The target, a MerR family transcriptional regulator from Alphaproteobacteria: MITLDDLVHRHQRLTVTRIEAWIERGLLRPVDVQGAAQGGDLCCGFTPVDAARVSLLYELSEDLSFDDESLETVVDLIDQVHGLRHQIGTLAQAIAQQSEDVQRAIAAAVKTIEAGRR

The starting design, a 93-residue minibinder: RRRSSEDADEARRRLLREFLFDVLRELAEGPSRMLRSIRNGEPYDPEEDVEETMSRIRELLGALMRSAGVGDEDRESFERFADAMAEYYRLSP

A model of the two together, with the target as the first chain:
């Protein structure tokens, strides 16, 4: 689990206020730590995926000068591409676990469907 | 020359945003390559595909930077962006 302080220290110009703004806009969704209560505030934890997302948001905002509204659009597109990659990768793994005959049948069926769509 | 500087900054931001969408298009080709590997019965290595995609993006960046006259410091920024994209893709569930 990565702390907010760890994230801030990874990037020279990143501030707590900036991260909080991203969380408010839904650009970043940290994991709440169940049962942790220090001073009444929830202890927020960040996964390695969350840390990589912070790095991406930082580069987009600091070096590419996107405002938060543009960030929302860009991040939504990135998330859609990632989702498609995950879905197709899962299918690819499932297909690769099948016999060679089944894999060939699937490939042949795809070609037939594509030819009918031309 | 505040107006002239502001116009140059706006043109630079527009170029960077256009490049971002070109990068997104290259990343979207990853799923298509995965599907083609399945159809052809070829082994597929997701890490190699990400590396190849990043290499293609860096080639596009180089060509764009040369045509637009953008300096090496801006190239470093775009390379950090590409690296952040790749790390995000590798670590996402």
């Amino acid at each position: 689990m990565i702390t907010l302080d760890d994230l801030v220290h990874r990037h020279q110009r990143l501030t707590v206020t900036r991260i909080e703004a991203w969380i408010e806009r839904g650009l970043l969704r940290p994991v709440d730590v169940q049962g942790a209560a220090q001073g009444g505030d929830l202890c927020c934890g960040f996964t390695p995926v969350d840390a990589a997302r912070v790095s991406l948001l930082y580069e987009l905002s600091e070096d590419l000068s996107f405002d938060d509204e543009s960030l929302e659009t860009v991040v939504d597109l990135i998330d859609q591409v990632h989702g498609l990659r995950h879905q197709i990768g899962t299918l690819a793994q499932a297909i690769a676990q099948q016999s060679e005959d089944v894999q060939r049948a699937i490939a042949a069926a795809v070609k037939t469907i594509e030819a009918g769509r031309r | 020359r505040r107006r002239s500087s502001e116009d140059a900054d706006e043109a630079r931001r527009r170029l960077l945003r256009e490049f971002l969408f070109d990068v997104l298009r290259e990343l979207a080709e990853g799923p298509s390559r995965m599907l083609r590997s399945i159809r052809n019965g070829e082994p597929y290595d997701p890490e190699e595909d990400v590396e190849e995609t990043m290499s293609r993006i860096r080639e596009l960046l180089g060509a764009l930077m040369r045509s637009a006259g953008v300096g090496d410091e801006d190239r470093e920024s775009f390379e950090r962006f590409a690296d952040a994209m790749a790390e995000y893709y590798r670590l996402s569930p």

The site is a largely helical surface of the target. A hydrophobic stretch runs through its Leu56, Leu64, Ile78, Val81 and Ile88, bordered by polar residues such as Asp63, His82 and Arg85. The binder lays its first and third helices against it.

All structures and effects on binding here are computed estimates, untested by experiment. Substitutions are always in the binder, and each round is compared with the parent, the best design so far.

## Round 1: Leu16 and Tyr44

Problem: Leu16 rests against the target's Leu64, while Tyr44, in a loop, has no steady contact. Should I prioritize Leu16 to Gly with Tyr44 to Val?

Solution: Yes, predicted binding rises, and this becomes the parent. Gly16 only grazes Leu64, but Val44 meets the target's Ala92 and binder Leu35 reaches the target's Ile88. New hydrophobic contact may outweigh the loss, though neither substitution can be credited alone.

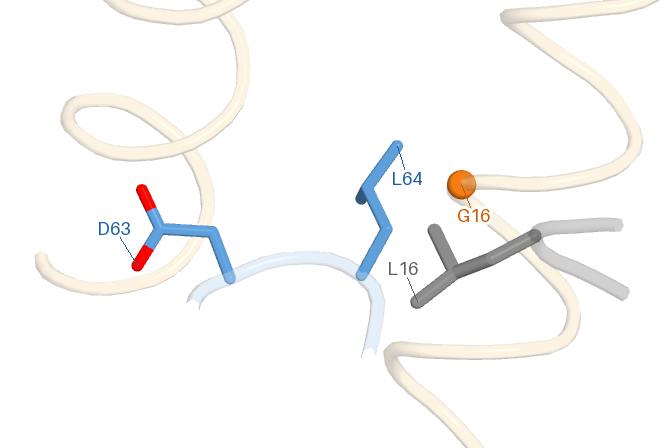
Leu16 to Gly beside the target's Asp63 and Leu64, with the old side chain gray, the new one orange and target residues blue. The close-ups each come from a single predicted structure, whose polar contacts are dashed; some don't hold up in repeat predictions, and the text doesn't count them.

## Round 2: Ser92

Problem: Ser92 lies against the target's His82. How does Ser92 to Thr affect affinity?

Solution: There is no discernible predicted effect, and the parent stays. Thr92 keeps the contact and hydrogen bonds to His82, so either small hydroxyl side chain seems to fit.

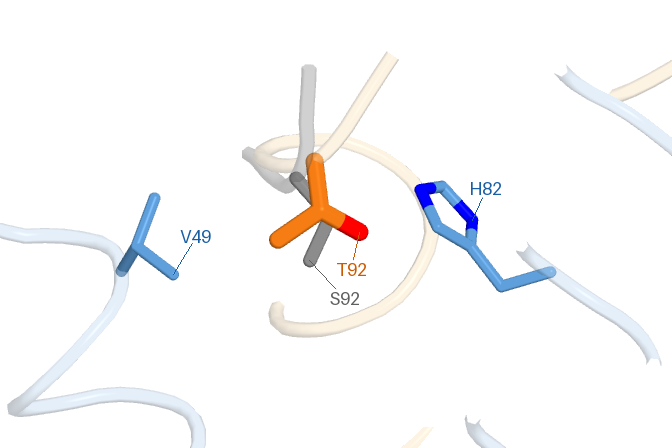
Ser92 to Thr with the target's Val49 and His82.

## Round 3: Arg12

Problem: Arg12 hydrogen bonds to the backbone of the target's Asp63. With Arg12 to Gln, is binding predicted to drop?

Solution: No, it is predicted to stay level, and the parent stands. The shorter Gln12 only brushes Asp63, suggesting that the hydrogen bond contributes little.

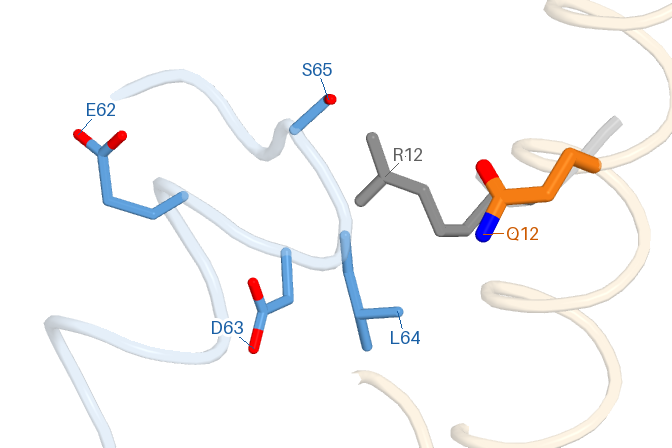
Arg12 to Gln near the target's Asp63, Leu64 and Ser65.

## Round 4: Arg39 and Ser77

Problem: Arg39 touches the target's Val110 and Lys111 and forms a salt bridge with its Glu114. Ser77 touches the target's Asp63. Should I prioritize Arg39 to Tyr with Ser77 to Gly?

Solution: There is no particular reason to, as predicted binding is unchanged. Tyr39 keeps only Val110, and Gly77 hardly reaches Asp63. The salt bridge looks dispensable, perhaps because water competes well for exposed charges. The parent stays.

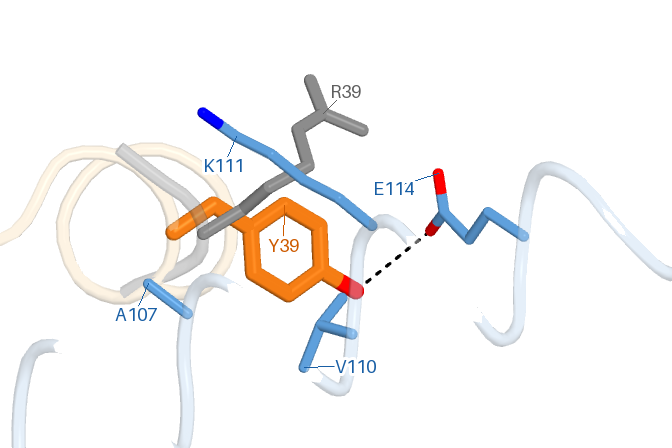
Arg39 to Tyr with the target's Val110, Lys111 and Glu114.

## Round 5: Glu87 and Tyr89

Problem: Glu87 skims the target's Ala52. Tyr89 sits against the target's His82 and Arg85, hydrogen bonding to the latter. What do Glu87 to Asp and Tyr89 to Asp do to affinity?

Solution: Computed affinity is about the same, so neither is kept. Asp87 still skims Ala52, while Asp89 hydrogen bonds to His82 and forms a salt bridge with Arg85. Polar pairing may make up for the lost ring.

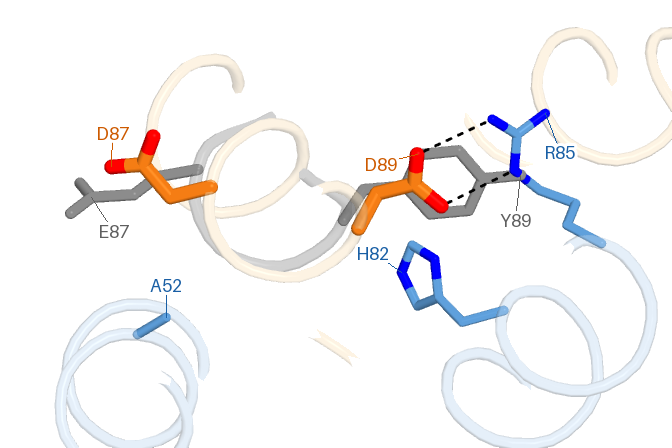
Tyr89 to Asp and Glu87 to Asp with the target's Ala52, His82 and Arg85.

## Round 6: Asn40 and Ala84

Problem: Asn40 has no steady contact, and Ala84 nestles against the target's Ser55 and Leu56. Assuming Asn40 to Val and Ala84 to Ser, is binding predicted to drop?

Solution: Yes, it is predicted to drop, and both are discarded. Val40 finds no partner, and Ser84 loses Leu56. A hydroxyl may suit that greasy neighbor poorly, though the valine could also contribute.

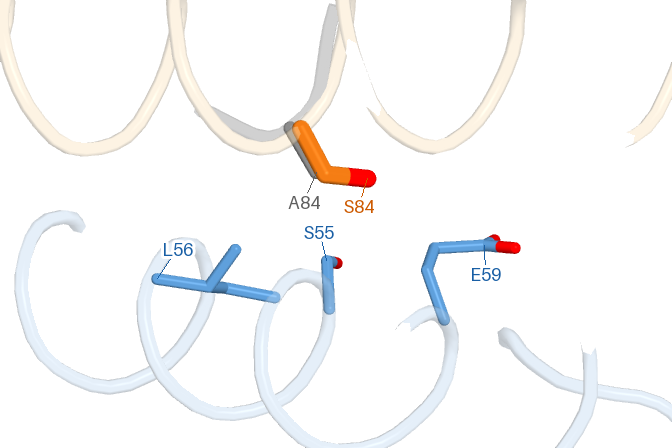
Ala84 to Ser with the target's Ser55, Leu56 and Glu59.

## Round 7: Arg13, Arg39 and Pro93

Problem: On the target, Arg13 touches Ser65, Arg39 meets Val110, Lys111 and Glu114, and Pro93 grazes His82 and His86. Should I prioritize Arg13 to Ile, Arg39 to Ala and Pro93 to Leu together?

Solution: Yes, binding is expected to rise, and all three enter the parent. Ile13 makes only light contact, Ala39 keeps Val110, and Leu93 settles against the target's Arg85. Binder Arg17 gains hydrogen bonds to the backbone of the target's Leu64 and Ser65, and binder Ser77 gains one to its Asp63. These may explain the gain, but no single substitution is isolated.

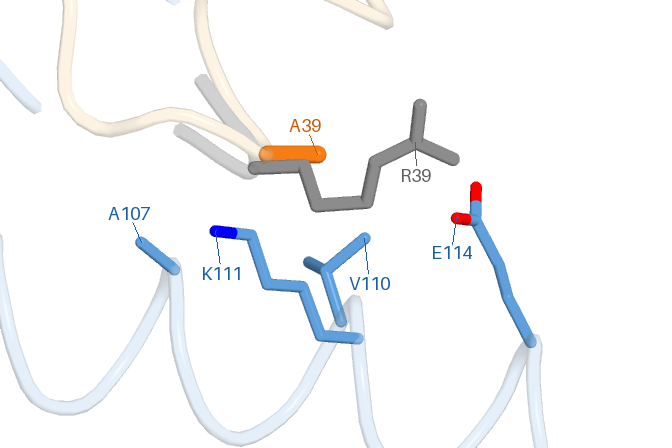
Arg39 to Ala with the target's Val110, Lys111 and Glu114.

## Round 8: Ile13 and Met34

Problem: Ile13 brushes the target's Asp63, Leu64 and Ser65, while Met34 spans its Arg85, Ile88 and Gly89. How do Ile13 to Gly and Met34 to Arg affect affinity?

Solution: Predicted affinity decreases sharply, and the parent stays. Gly13 makes only faint contact, and Arg34 retains just Ile88. A positive charge near the target's Arg85 is probably unwelcome, and glycine may also loosen the first helix.

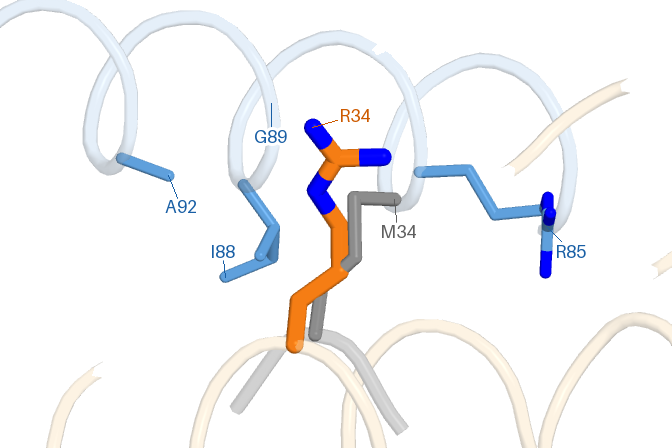
Met34 to Arg with the target's Arg85, Ile88 and Gly89.

## Round 9: Ala28, Asn40 and Ser92

Problem: Ala28 and Asn40 graze the target's Val81 and Ala107 respectively, and Ser92 touches its His82. With Ala28 to Val, Asn40 to Asp and Ser92 to Thr, is binding predicted to drop?

Solution: Yes, the prediction is weaker binding, so the set is dropped. On the target, Val28 presses against Val81, Asp40 skims Lys111, and Thr92 hydrogen bonds to His82 and Arg85. These contacts do not explain the decline.

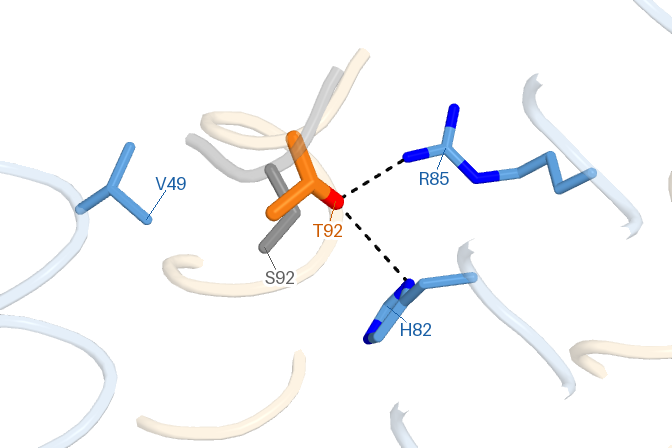
Ser92 to Thr with the target's Val49, His82 and Arg85.

## Round 10: Met85

Problem: Met85 lies against the target's Leu56 and Ile78. Should I prioritize Met85 to Asn?

Solution: No, deprioritize it, because predicted binding falls. Asn85 loses Ile78 and scarcely reaches Leu56. A short, polar amide probably cannot fill the hydrophobic space between them. The parent keeps methionine.

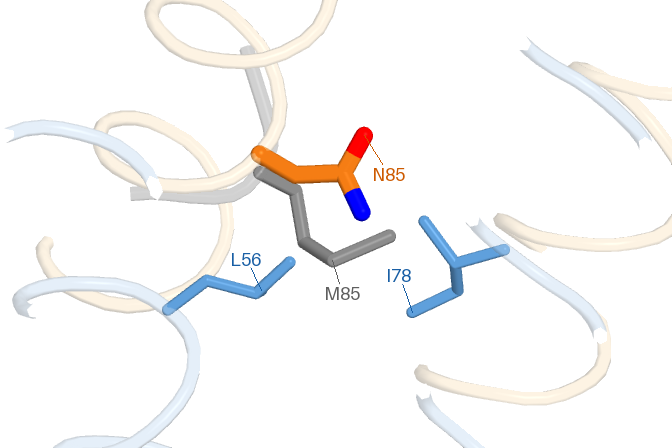
Met85 to Asn with the target's Leu56 and Ile78.

## Round 11: Leu24

Problem: Leu24 contacts the target's Ile78. What does Leu24 to Ile do to affinity?

Solution: Predicted affinity increases, giving a new parent. Ile24 touches the target's Leu77 as well as Ile78, and binder Pro46 gains contact with the target's Gln93. The two side chains are isomers, so the likely advantage is shape: branching nearer the backbone seems to fit this patch better.

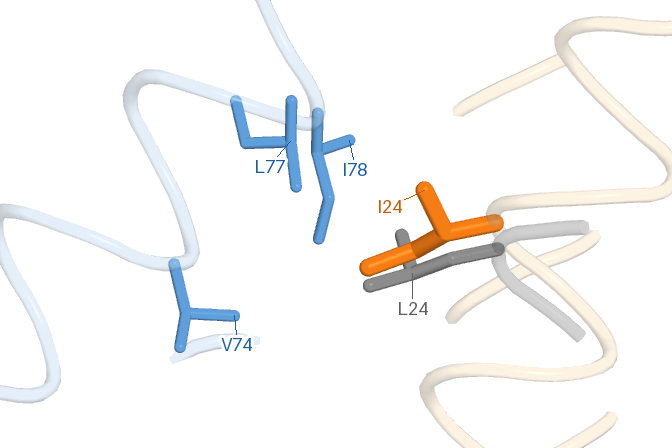
Leu24 to Ile with the target's Val74, Leu77 and Ile78.

## Round 12: Met34 and Ser55

Problem: Met34 covers the target's Arg85, Ile88 and Gly89, whereas binder Ser55, in the second helix, has no steady contact. Assuming Met34 to Gln and Ser55 to Ala, is binding predicted to drop?

Solution: Yes, it is predicted to drop, and the parent stands. Ala55 stays off the target and Gln34 keeps only Ile88, while binder Pro46 and Leu93 lose their hold on Arg85. Glutamine has roughly methionine's length, so its polarity is a plausible cause.

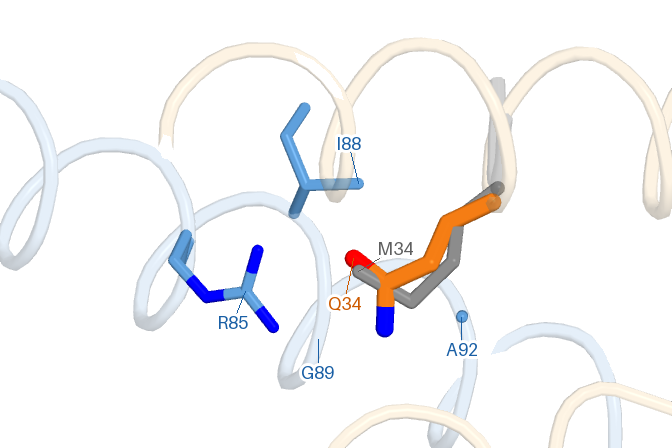
Met34 to Gln with the target's Arg85, Ile88 and Gly89.

## Round 13: Asp9 and Met34

Problem: Asp9 makes no lasting contact, and Met34 rests on the target's Arg85, Ile88 and Gly89. Should I prioritize Asp9 to Arg with Met34 to Gln?

Solution: No, modeled binding falls, so neither is kept. Arg9 hydrogen bonds to the target's Ser65, but Gln34 again holds only Ile88. A second decline with a different partner strengthens the suspicion against glutamine.

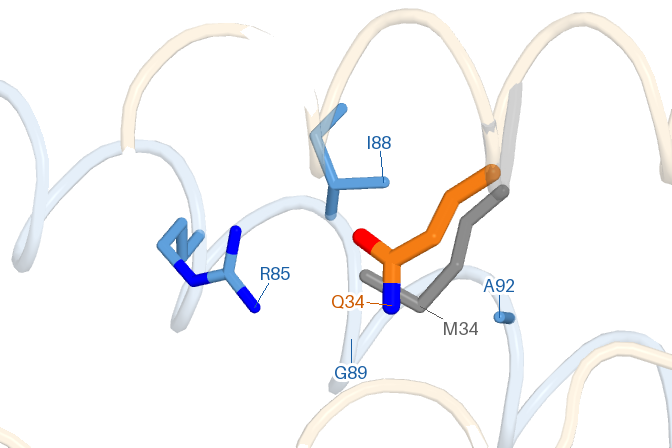
Met34 to Gln beside the target's Arg85, Ile88, Gly89 and Ala92.

## Round 14: Ser55 and Ser92

Problem: Binder Ser55 has no steady partner, and Ser92 leans on the target's His82. How do Ser55 to Ala and Ser92 to Thr affect affinity?

Solution: Computed affinity decreases, and the parent stays. Ala55 remains out of contact, Thr92 only brushes the target's Val49 and His82, and binder Pro46 loses the target's Arg85 and Gln93. The binder may sit slightly differently, but which substitution is responsible is unclear.

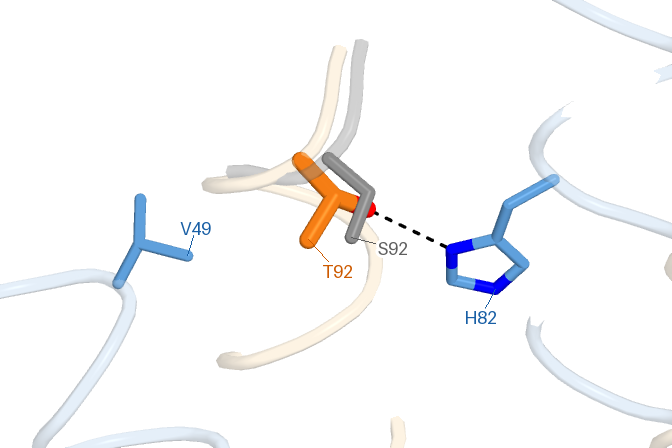
Ser92 to Thr beside the target's Val49 and His82.

## Round 15: Met34, Met54 and Ser92

Problem: Met34 meets the target's Arg85, Ile88 and Gly89, Ser92 meets its His82, and Met54 has no steady contact. With Met34 to Gln, Met54 to Lys and Ser92 to Thr, is binding predicted to drop?

Solution: Yes, a drop is predicted, and the set is discarded. Thr92 hydrogen bonds to His82 and Lys54 finds no partner, while Gln34 merely grazes Gly89. Losing the methionine's contacts at 34 is again a likely contributor.

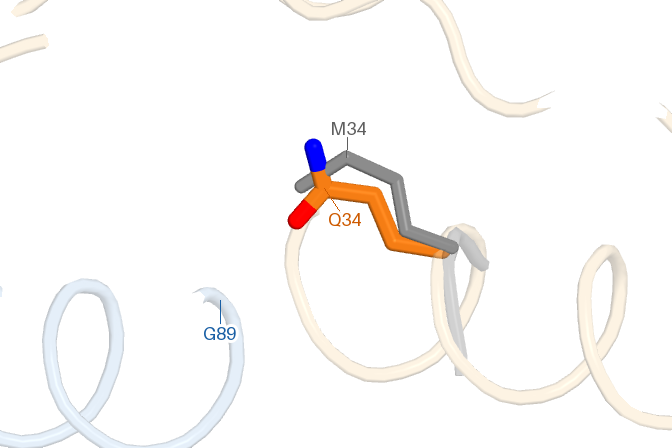
Met34 to Gln near the target's Gly89, with the old binder laid onto the new pose.

## Round 16: Asn40 and Phe81

Problem: Asn40 skims the target's Ala107 and Lys111, and Phe81 spreads across its Leu56, Glu59, Leu60 and Leu64. Should I prioritize Asn40 to Asp with Phe81 to Leu?

Solution: Yes, predicted binding rises, and the pair joins the parent. Asp40 stays loosely near Lys111, and Leu81 keeps only Leu64. However, binder Arg17 and Leu20 now also lie against Leu64, and binder Arg80 against Glu59. The smaller leucine may let its neighbors close in, though the aspartate's charge could help too.

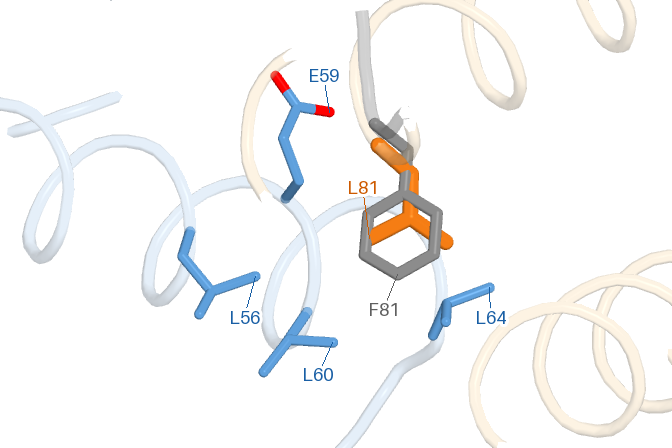
Phe81 to Leu with the target's Leu56, Glu59, Leu60 and Leu64.

## Round 17: Ile24, Met34 and Met85

Problem: On the target, Ile24 touches Leu77 and Ile78, Met34 touches Arg85, Ile88 and Gly89, and Met85 touches Leu56 and Ile78. What do Ile24 to Leu, Met34 to Gln and Met85 to Leu do to affinity?

Solution: Affinity is predicted to decrease, so the parent stands. Leu24 loses Leu77, Gln34 retains only Ile88, and Leu85 loses Ile78. All three thin the interface, and any of them could contribute.

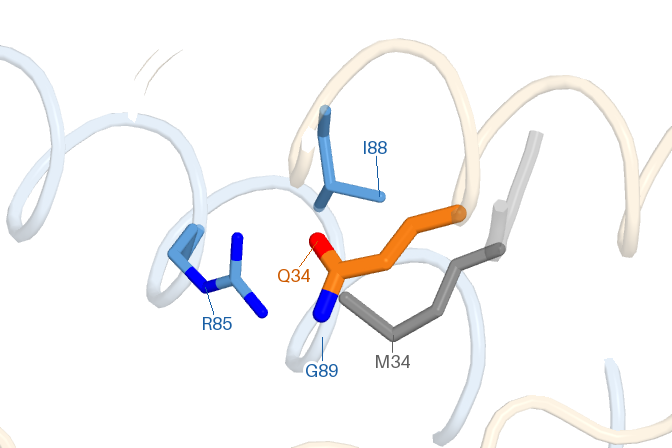
Met34 to Gln against the target's Arg85, Ile88 and Gly89.

## Round 18: Asp9, Ala28 and Leu91

Problem: Asp9 has no steady contact, Ala28 now touches the target's Val81, and Leu91 covers its Pro48 and Val49. Assuming Asp9 to Arg, Ala28 to Val and Leu91 to Ala, is binding predicted to drop?

Solution: No, it is predicted to stay level, and the parent is kept. Arg9 hydrogen bonds to the target's Ser65, Val28 keeps Val81, and Ala91 gives up Pro48. Either these changes matter little or they offset one another.

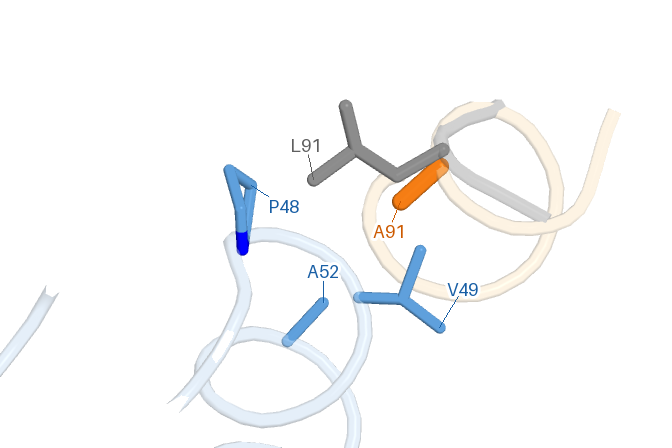
Leu91 to Ala with the target's Pro48, Val49 and Ala52.

## Round 19: Met85 and Leu91

Problem: Met85 bridges the target's Leu56 and Ile78, and Leu91 rests on its Pro48 and Val49. Should I prioritize Met85 to Asn with Leu91 to Ala?

Solution: No, expected binding falls, and neither is kept. Asn85 makes only glancing contact with its two partners, and Ala91 holds just Val49. Asparagine is the likelier cause, since it lowered predicted binding alone in round 10.

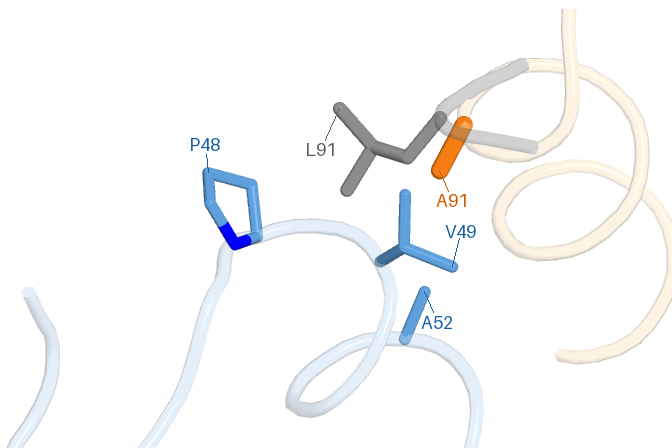
Leu91 to Ala beside the target's Pro48 and Val49.

## The final design

The best design is the parent from round 16: RRRSSEDADEARIRLGREFLFDVIRELAEGPSRMLRSIADGEPVDPEEDVEETMSRIRELLGALMRSAGVGDEDRESFERLADAMAEYYRLSL

It carries Arg13 to Ile, Leu16 to Gly, Leu24 to Ile, Arg39 to Ala, Asn40 to Asp, Tyr44 to Val, Phe81 to Leu and Pro93 to Leu. It is predicted to bind far better than the starting design, and its interface is modeled with confidence.

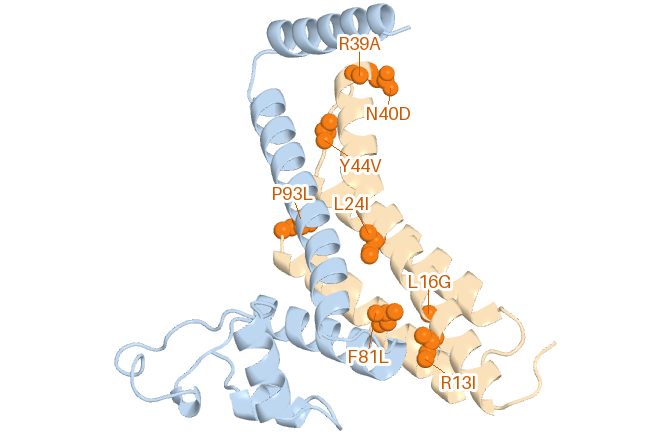
The final complex, with the target pale blue, the binder pale orange and side chains that differ from the start as orange spheres.

## What this target wants

The predictions favor well-fitted hydrophobic side chains along the middle of the site. The clearest cases are binder Ile24 against the target's Leu77 and Ile78, and binder Met85 against its Leu56 and Ile78. Met34 over the target's Ile88 and Gly89 also looks important: every design replacing it fared worse, although each carried other changes. Leucine at binder position 81 and alanine at 84 appear to suit the surface around the target's Leu64 and Leu56.

Polar contacts frame this core in the final model. Binder Arg17 holds the backbone of the target's Leu64 and Ser65, and binder Arg80 pairs with its Glu59 and Asp63. Binder Tyr88, never varied, lies across the target's Val49, Leu56 and Ile78 and hydrogen bonds to its Arg53 and Asp79. Binder positions 12, 39 and 89 seem more forgiving.

The predictions argue against asparagine at binder position 85, glutamine or arginine at 34 and, more tentatively, serine at 84. They give little reason to chase extra hydrogen bonds or salt bridges at the rim, especially at the cost of hydrophobic fit.